The binder covered a surface of the bacterial protein ElaA made up of a glycine-rich loop, a neighboring strand, and a patch of aromatic and acidic side chains around the start of a helix.

The target sequence was: MEWKIKKFDELSNRELYDIIQQRVDVFVVEQNCPYAEVDGKDIDAYHLFATEDGKIAAYTRILHPGVSFDEVSIGRVLVNMGYRGEGLGQELMKKTMEFVTKDLKEKSIRISAQEYLLEFYLSLGFEEASDVYLEDGIPHIDMLFTKGQ

The starting design, a helical minibinder of 68 residues, was: QDLSDLSLEEARELFRRLMREVESPAEFFRRLAEDPEYYERVARAIRVIARRDPEFRPELLDWLGAAR

Predicted complex (target, then binder):
Amino acid sequence: MEWKIKKFDELSNRELYDIIQQRVDVFVVEQNCPYAEVDGKDIDAYHLFATEDGKIAAYTRILHPGVSFDEVSIGRVLVNMGYRGEGLGQELMKKTMEFVTKDLKEKSIRISAQEYLLEFYLSLGFEEASDVYLEDGIPHIDMLFTKGQ
Amino acid sequence: QDLSDLSLEEARELFRRLMREVESPAEFFRRLAEDPEYYERVARAIRVIARRDPEFRPELLDWLGAAR
Repeated sequence: MEWKIKKFDELSNRELYDIIQQRVDVFVVEQNCPYAEVDGKDIDAYHLFATEDGKIAAYTRILHPGVSFDEVSIGRVLVNMGYRGEGLGQELMKKTMEFVTKDLKEKSIRISAQEYLLEFYLSLGFEEASDVYLEDGIPHIDMLFTKGQ
Repeated sequence: QDLSDLSLEEARELFRRLMREVESPAEFFRRLAEDPEYYERVARAIRVIARRDPEFRPELLDWLGAAR
């Protein structure tokens, strides 16, 4: 399994196609969230993903401070359906947090988390950063990680 | 509430039962959004599992854990 971190302009056409296919398959088809999946933020973002046997196994999008939140944000967190059950999602999050804090040298990461995963994000060092709110009928909460806490 | 004192094993069994009540991931997410009682039971089971299993099983995150 190979891990890659690329800016938009560094993605091959095939990599971009495969990433968008996975995002649509997971968020639109599987999770039934029919919103604009391609939202214009991909062009100025980092794309962190794992490949195996020519397939995307896991992916996330990393947005610069000021794009969605004042802090760096992580979103579009997914594991390919064929690669689930082996802890790849936790590895994805840990690698992403290391890239942001170590390579980008940003001290803070903010996410909009589904509330039922609160304890998982707490275990990664995130803390609650908002009241609970609804998004597509599912409770969410903002969570914030700050390096050095 | 009748779920407030779940042991880890009871929470795992509850979660397995709740997953058997749906036929697909799409149905699962639809029920989470549309059925507050189903949501509450899922959330409680996951909370107990996450707090009481120091190696919280990563397959739960893989299945459930898409972040926006």

All structures and effects on binding described here were inferred by computation, and none was measured.

The binder's second helix lay against target residues Glu30, Gln31 and Ile138, and its third against Tyr116 and Glu119. Its fourth helix met the glycine-rich stretch from Arg84 to Gly89, and its tail ran beside the target strand bearing Arg76. Each variant was compared with the working design, the best one up to that point.

Tyr39Trp replaced a third-helix tyrosine that hydrogen-bonded to the target's Glu115 and Tyr116 backbone while resting against Tyr116 and Pro139. The change was predicted to impair binding. The variant could not be placed reliably on the target, perhaps because tryptophan is bulkier and lacks the hydroxyl group.

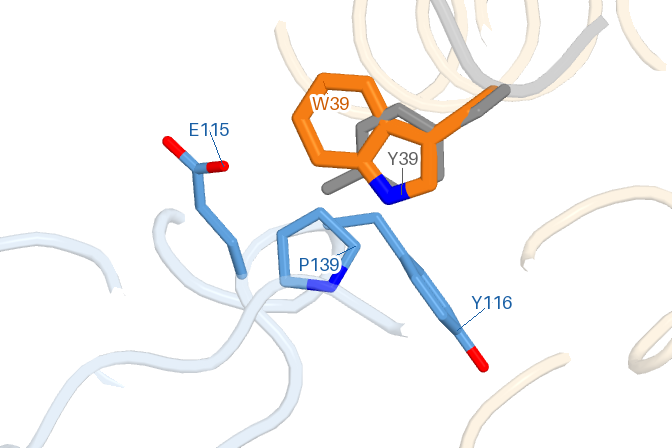
Tyr39Trp is shown with the old side chain in gray, the new one in orange, and target residues Glu115, Tyr116 and Pro139 in blue. These views use one predicted model apiece and draw its polar contacts as dashes; only those that persist from model to model count as bonds in the text.

In the tail, Ala66Met lengthened a side chain that only grazed the target's Val77 and Gln114. The variant was about equal by the score and was not kept. Methionine reached target residues Val77, Gly89 and Leu117, and its backbone hydrogen-bonded to Tyr121, but these added contacts brought no predicted advantage.

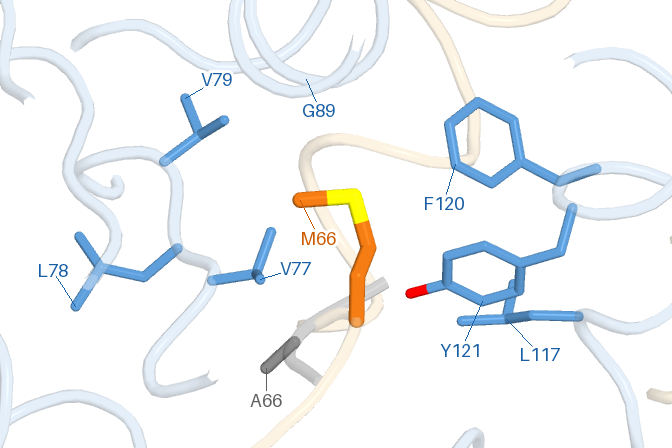
Ala66Met is shown with target residues including Val77, Gly89, Leu117 and Tyr121.

Ala33Tyr put a ring on the second helix, where alanine had touched the target's Gly137. The change was computed to be neutral. Tyrosine lay against the target's Ile138 instead, probably trading one modest contact for another.

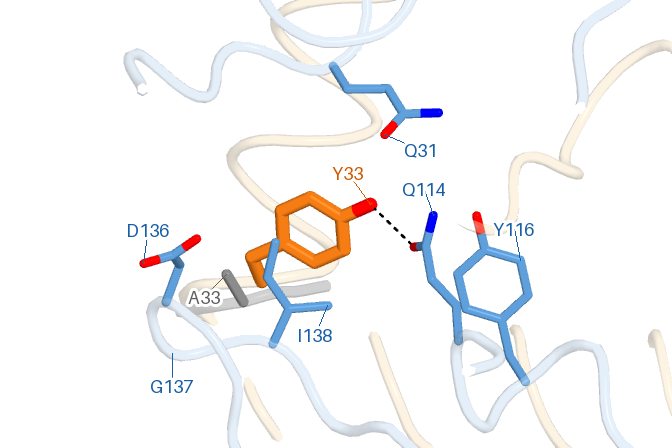
Ala33Tyr appears near the target's Asp136, Gly137 and Ile138.

Tyr39Met placed a flexible side chain where tyrosine had engaged the target's Glu115, Tyr116 and Pro139. The result was a predicted loss, with no dependable model of the complex. Since neither tryptophan nor methionine could stand in, the site likely favored tyrosine's particular combination of ring and hydroxyl.

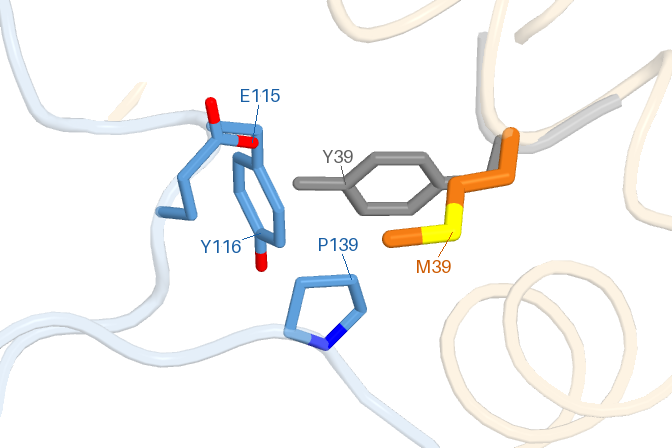
Tyr39Met, overlaid on the earlier design's pose, is shown with the target's Glu115, Tyr116 and Pro139.

Phe29Asn exchanged a second-helix ring lying on the target's Gln31 for a small amide. Predicted binding was essentially unchanged. Asparagine touched the target's Ile138, and the binder's Val42 met the target's Tyr116, which may have offset the missing ring.

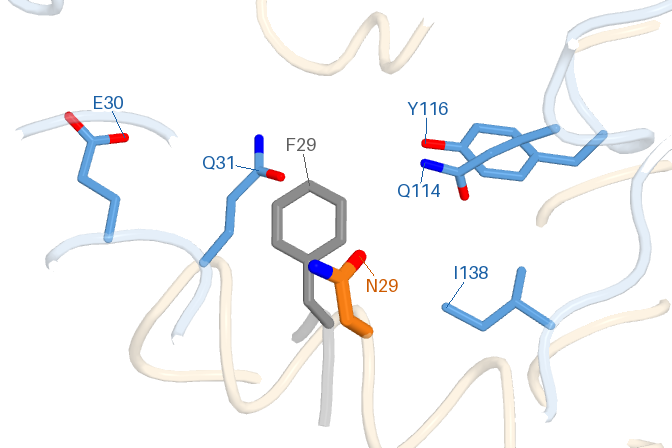
Phe29Asn is shown among target residues including Gln31, Tyr116 and Ile138.

Asp62Phe removed a fourth-helix aspartate that touched the target's Val79 and Arg84 and hydrogen-bonded to the backbone of Gly85, Glu86, Gly87 and Gly89. By the score, the variant was neither superior nor inferior. Phenylalanine found no lasting partner, and the binder's Leu61 left the target's Gly89, while the backbone of binder Gly65 gained a hydrogen bond to target Gln114. A carboxylate suits the backbone amides of such a loop, and the contacts did not explain why it could be spared.

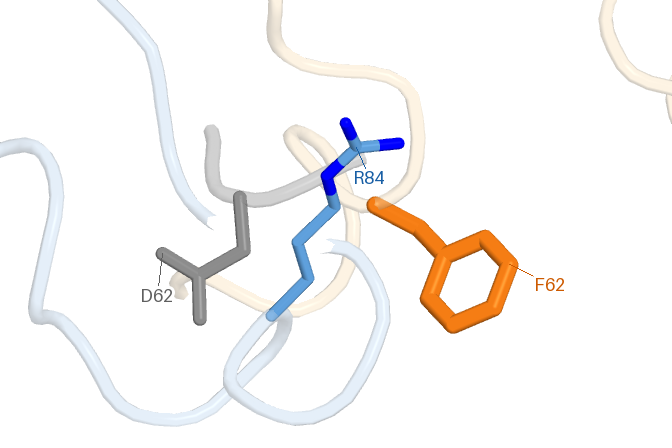
Asp62Phe is shown near the target's Arg84, with the old binder overlaid on the new pose.

On the third helix, Ala50Arg introduced a positive charge where alanine had rested against the target's Glu119. This was computed to be unfavorable, and the binder's placement became uncertain. Any attraction to the glutamate may have been outweighed by a lack of room.

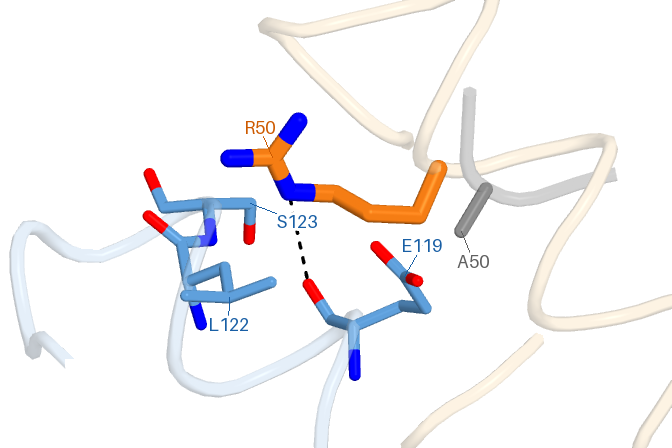
Ala50Arg appears with the target's Glu119, Leu122 and Ser123.

Arg30Leu altered a second-helix residue that only brushed the target's Asn32. The variant was inferior by the score and yielded no trustworthy bound arrangement. So faint a contact did not account for the result.

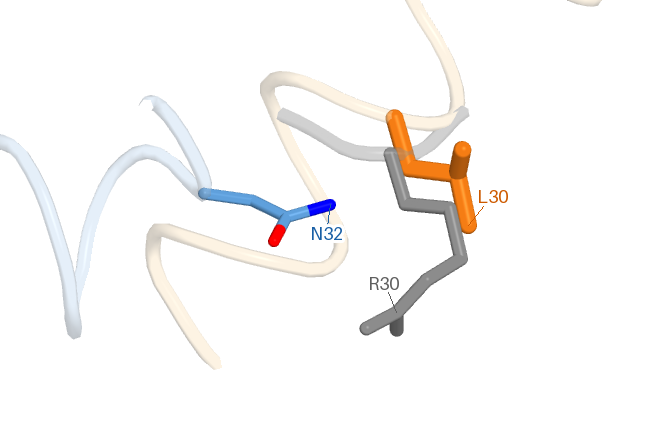
Arg30Leu is shown beside the target's Asn32.

Leu61Pro, still made on the starting design, replaced a fourth-helix leucine that lay against the target's Gly89, Gln90 and Phe120. It was predicted to improve binding, and the variant became the working design. Proline kept the contacts with Gly89 and Phe120. Nearby, binder Pro58 left target Gly87, binder Trp63 met target Gly85, and the backbones of binder Leu64 and Ala66 hydrogen-bonded to target Gln31 and Val77, respectively. Proline restricts the backbone, and it may have reset the end of the helix so that the tail lay better along the target.

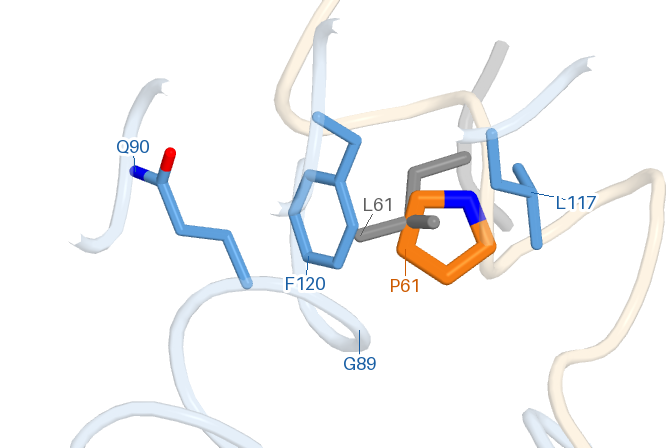
Leu61Pro is shown with the target's Gly89, Gln90, Leu117 and Phe120.

Leu64Val shortened a fourth-helix residue whose side chain touched the target's Tyr116 and Leu117 and whose backbone bonded to Gln31. A large predicted loss followed, and no reliable complex emerged. Valine has less reach than leucine and suits a helix less well, and either could have mattered.

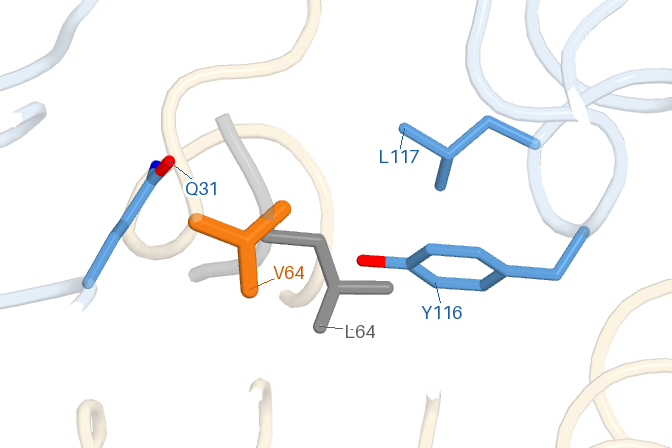
Leu64Val appears with the target's Gln31, Tyr116 and Leu117.

Ala67Ile enlarged a tail residue whose contact had been a backbone-to-backbone hydrogen bond with the target's Arg76. The change was predicted to stabilize the complex and was carried forward. Isoleucine kept that bond, added another to the backbone of target Val77, and nestled against Gly75, Val77, Ile111 and Tyr121. Its branched side chain favors an extended backbone, so it probably supported the strand pairing while filling a hydrophobic recess.

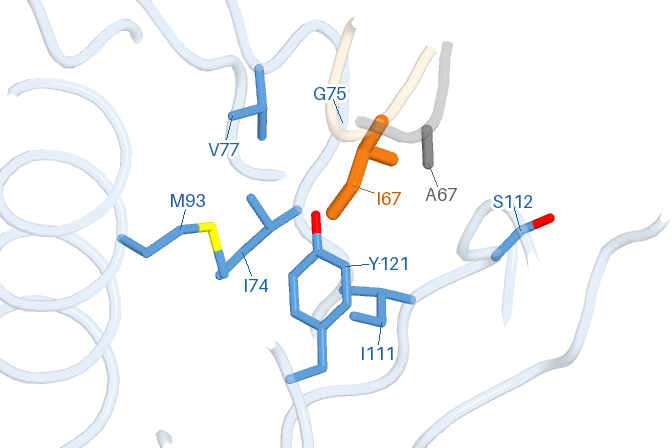
Ala67Ile is shown among target residues including Gly75, Val77, Ile111 and Tyr121.

Pro58Asp/Ala66Trp changed both a fourth-helix proline, by then touching the target's Gln90, and the tail alanine that skimmed the target's Val77 and Gln114. The pair was computed to be favorable and entered the working design. Aspartate hydrogen-bonded to Gln90, while tryptophan lay against target Val77, Gly89, Met93, Phe120 and Tyr121 and bonded through its backbone to Gln114. The binder's Arg57 also reached target Glu119 and Phe120. Either the new polar contact or the buried ring could have helped, as neither change was tried alone.

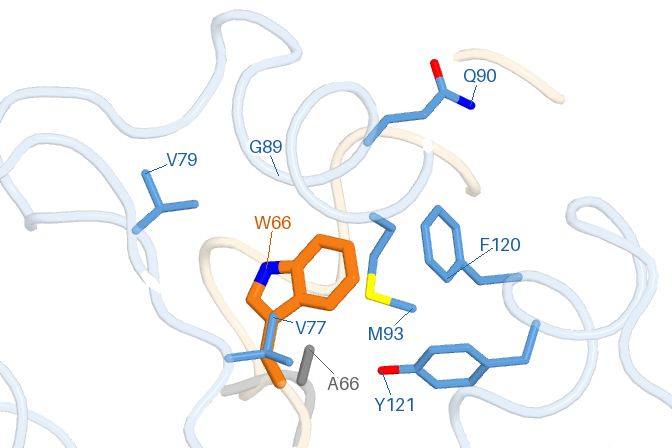
Ala66Trp is shown with target residues including Val77, Met93, Phe120 and Tyr121.

Ala50His set a ring in place of the methyl group beside the target's Glu119. It was predicted to impair binding severely. Histidine touched target Glu119 and Phe120, but binder Arg57 and Leu60 lost their contacts with target Glu119 and Leu117, respectively, even as the third helix gained others. Taken with the arginine variant, this suggested that the position needed a small residue.

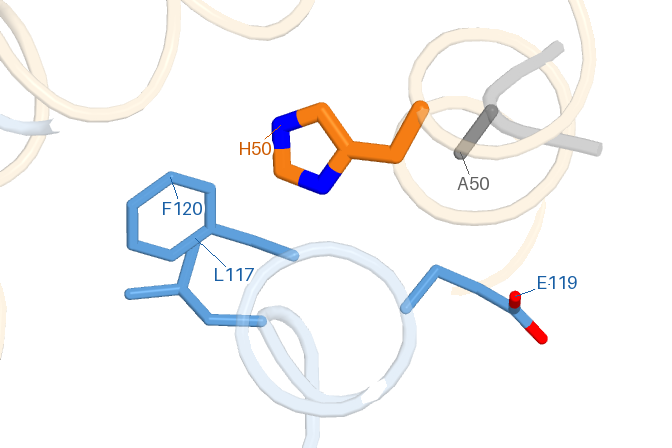
Ala50His appears with the target's Leu117, Glu119 and Phe120.

Leu64Asp put a charge where leucine rested on the target's Tyr116 and hydrogen-bonded to it through the backbone. The variant was far inferior by the score. Aspartate made only glancing contact with target Val26, Gln31, Arg84 and Tyr116. Like valine, it apparently could not supply leucine's long nonpolar surface.

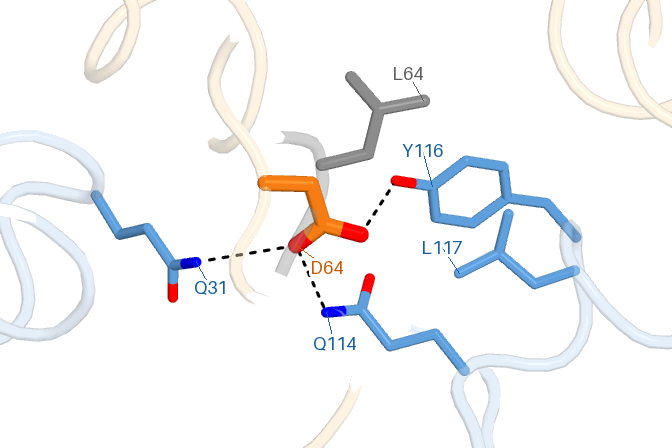
Leu64Asp is shown with the target's Gln31, Gln114, Tyr116 and Leu117, with the old binder overlaid on the new pose.

Glu59Lys reversed the charge of a fourth-helix residue touching the target's Gly85. This gave a predicted gain and was retained. Lysine lay against target Glu86, and the binder's Trp66 gained contacts with target Val26 and Leu78. No salt bridge appeared, but replacing a negative charge near Glu86 plausibly eased repulsion.

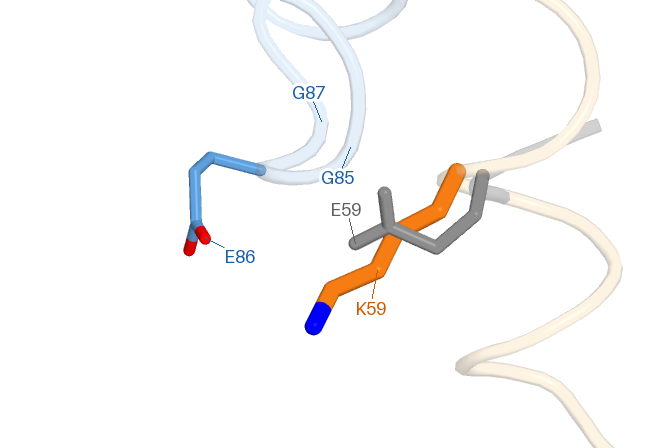
Glu59Lys is shown beside the target's Gly85, Glu86 and Gly87.

Pro25Lys replaced a second-helix proline that sat against the target's Glu30. The change was predicted to destabilize the complex greatly. Lysine formed a salt bridge with Glu30 but also approached the like charge of target Arg84, and binder Leu32, Ala43 and Trp66 each lost a contact. Repulsion, or the loss of proline's rigidity, may have outweighed the new ion pair.

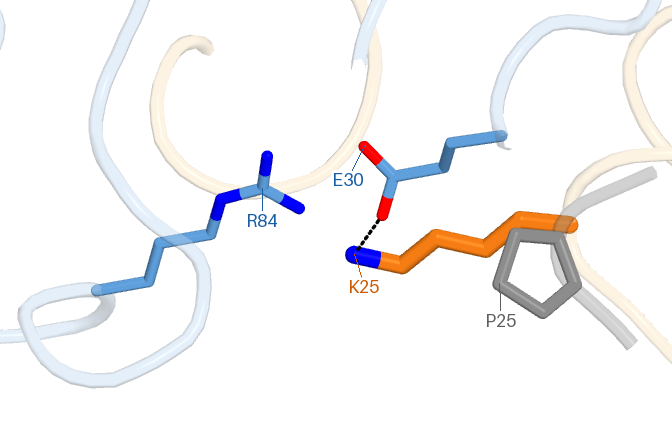
Pro25Lys appears with the target's Glu30 and Arg84.

The best design overall carried Pro58Asp/Glu59Lys/Leu61Pro/Ala66Trp/Ala67Ile. It was far superior to the start by the score, and its interface was predicted with confidence.

Its sequence was: QDLSDLSLEEARELFRRLMREVESPAEFFRRLAEDPEYYERVARAIRVIARRDPEFRDKLPDWLGWIR

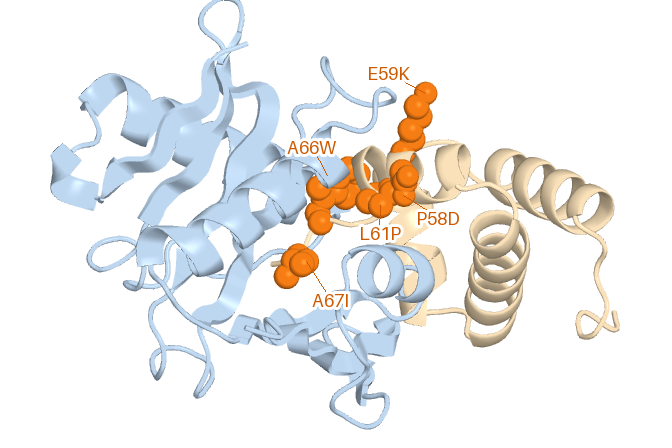
The whole final complex is shown with the target in pale blue, the binder in pale orange, and the side chains that differ from the start as orange spheres.

Against this surface, the predictions favored a binder whose tail paired with the target strand at Arg76 and Val77 and offered a branched hydrophobic side chain at position 67. On the fourth helix they favored proline at 61 and lysine over glutamate at 59, with aspartate at 58 supported only together with tryptophan at 66 in the tail. They also favored keeping the binder's hydrogen-bonding Tyr39 and nonpolar Leu64 against the target's Tyr116, a small residue at binder position 50, and Pro25 and Arg30 on the second helix. Binder positions 29, 33 and 62 each tolerated the one replacement tried. The changes to avoid, by these predictions, were bulk at 50, a shorter or charged side chain at 64, loss of the tyrosine at 39, and a positive charge at 25 or 50, even though a target glutamate lay beside each.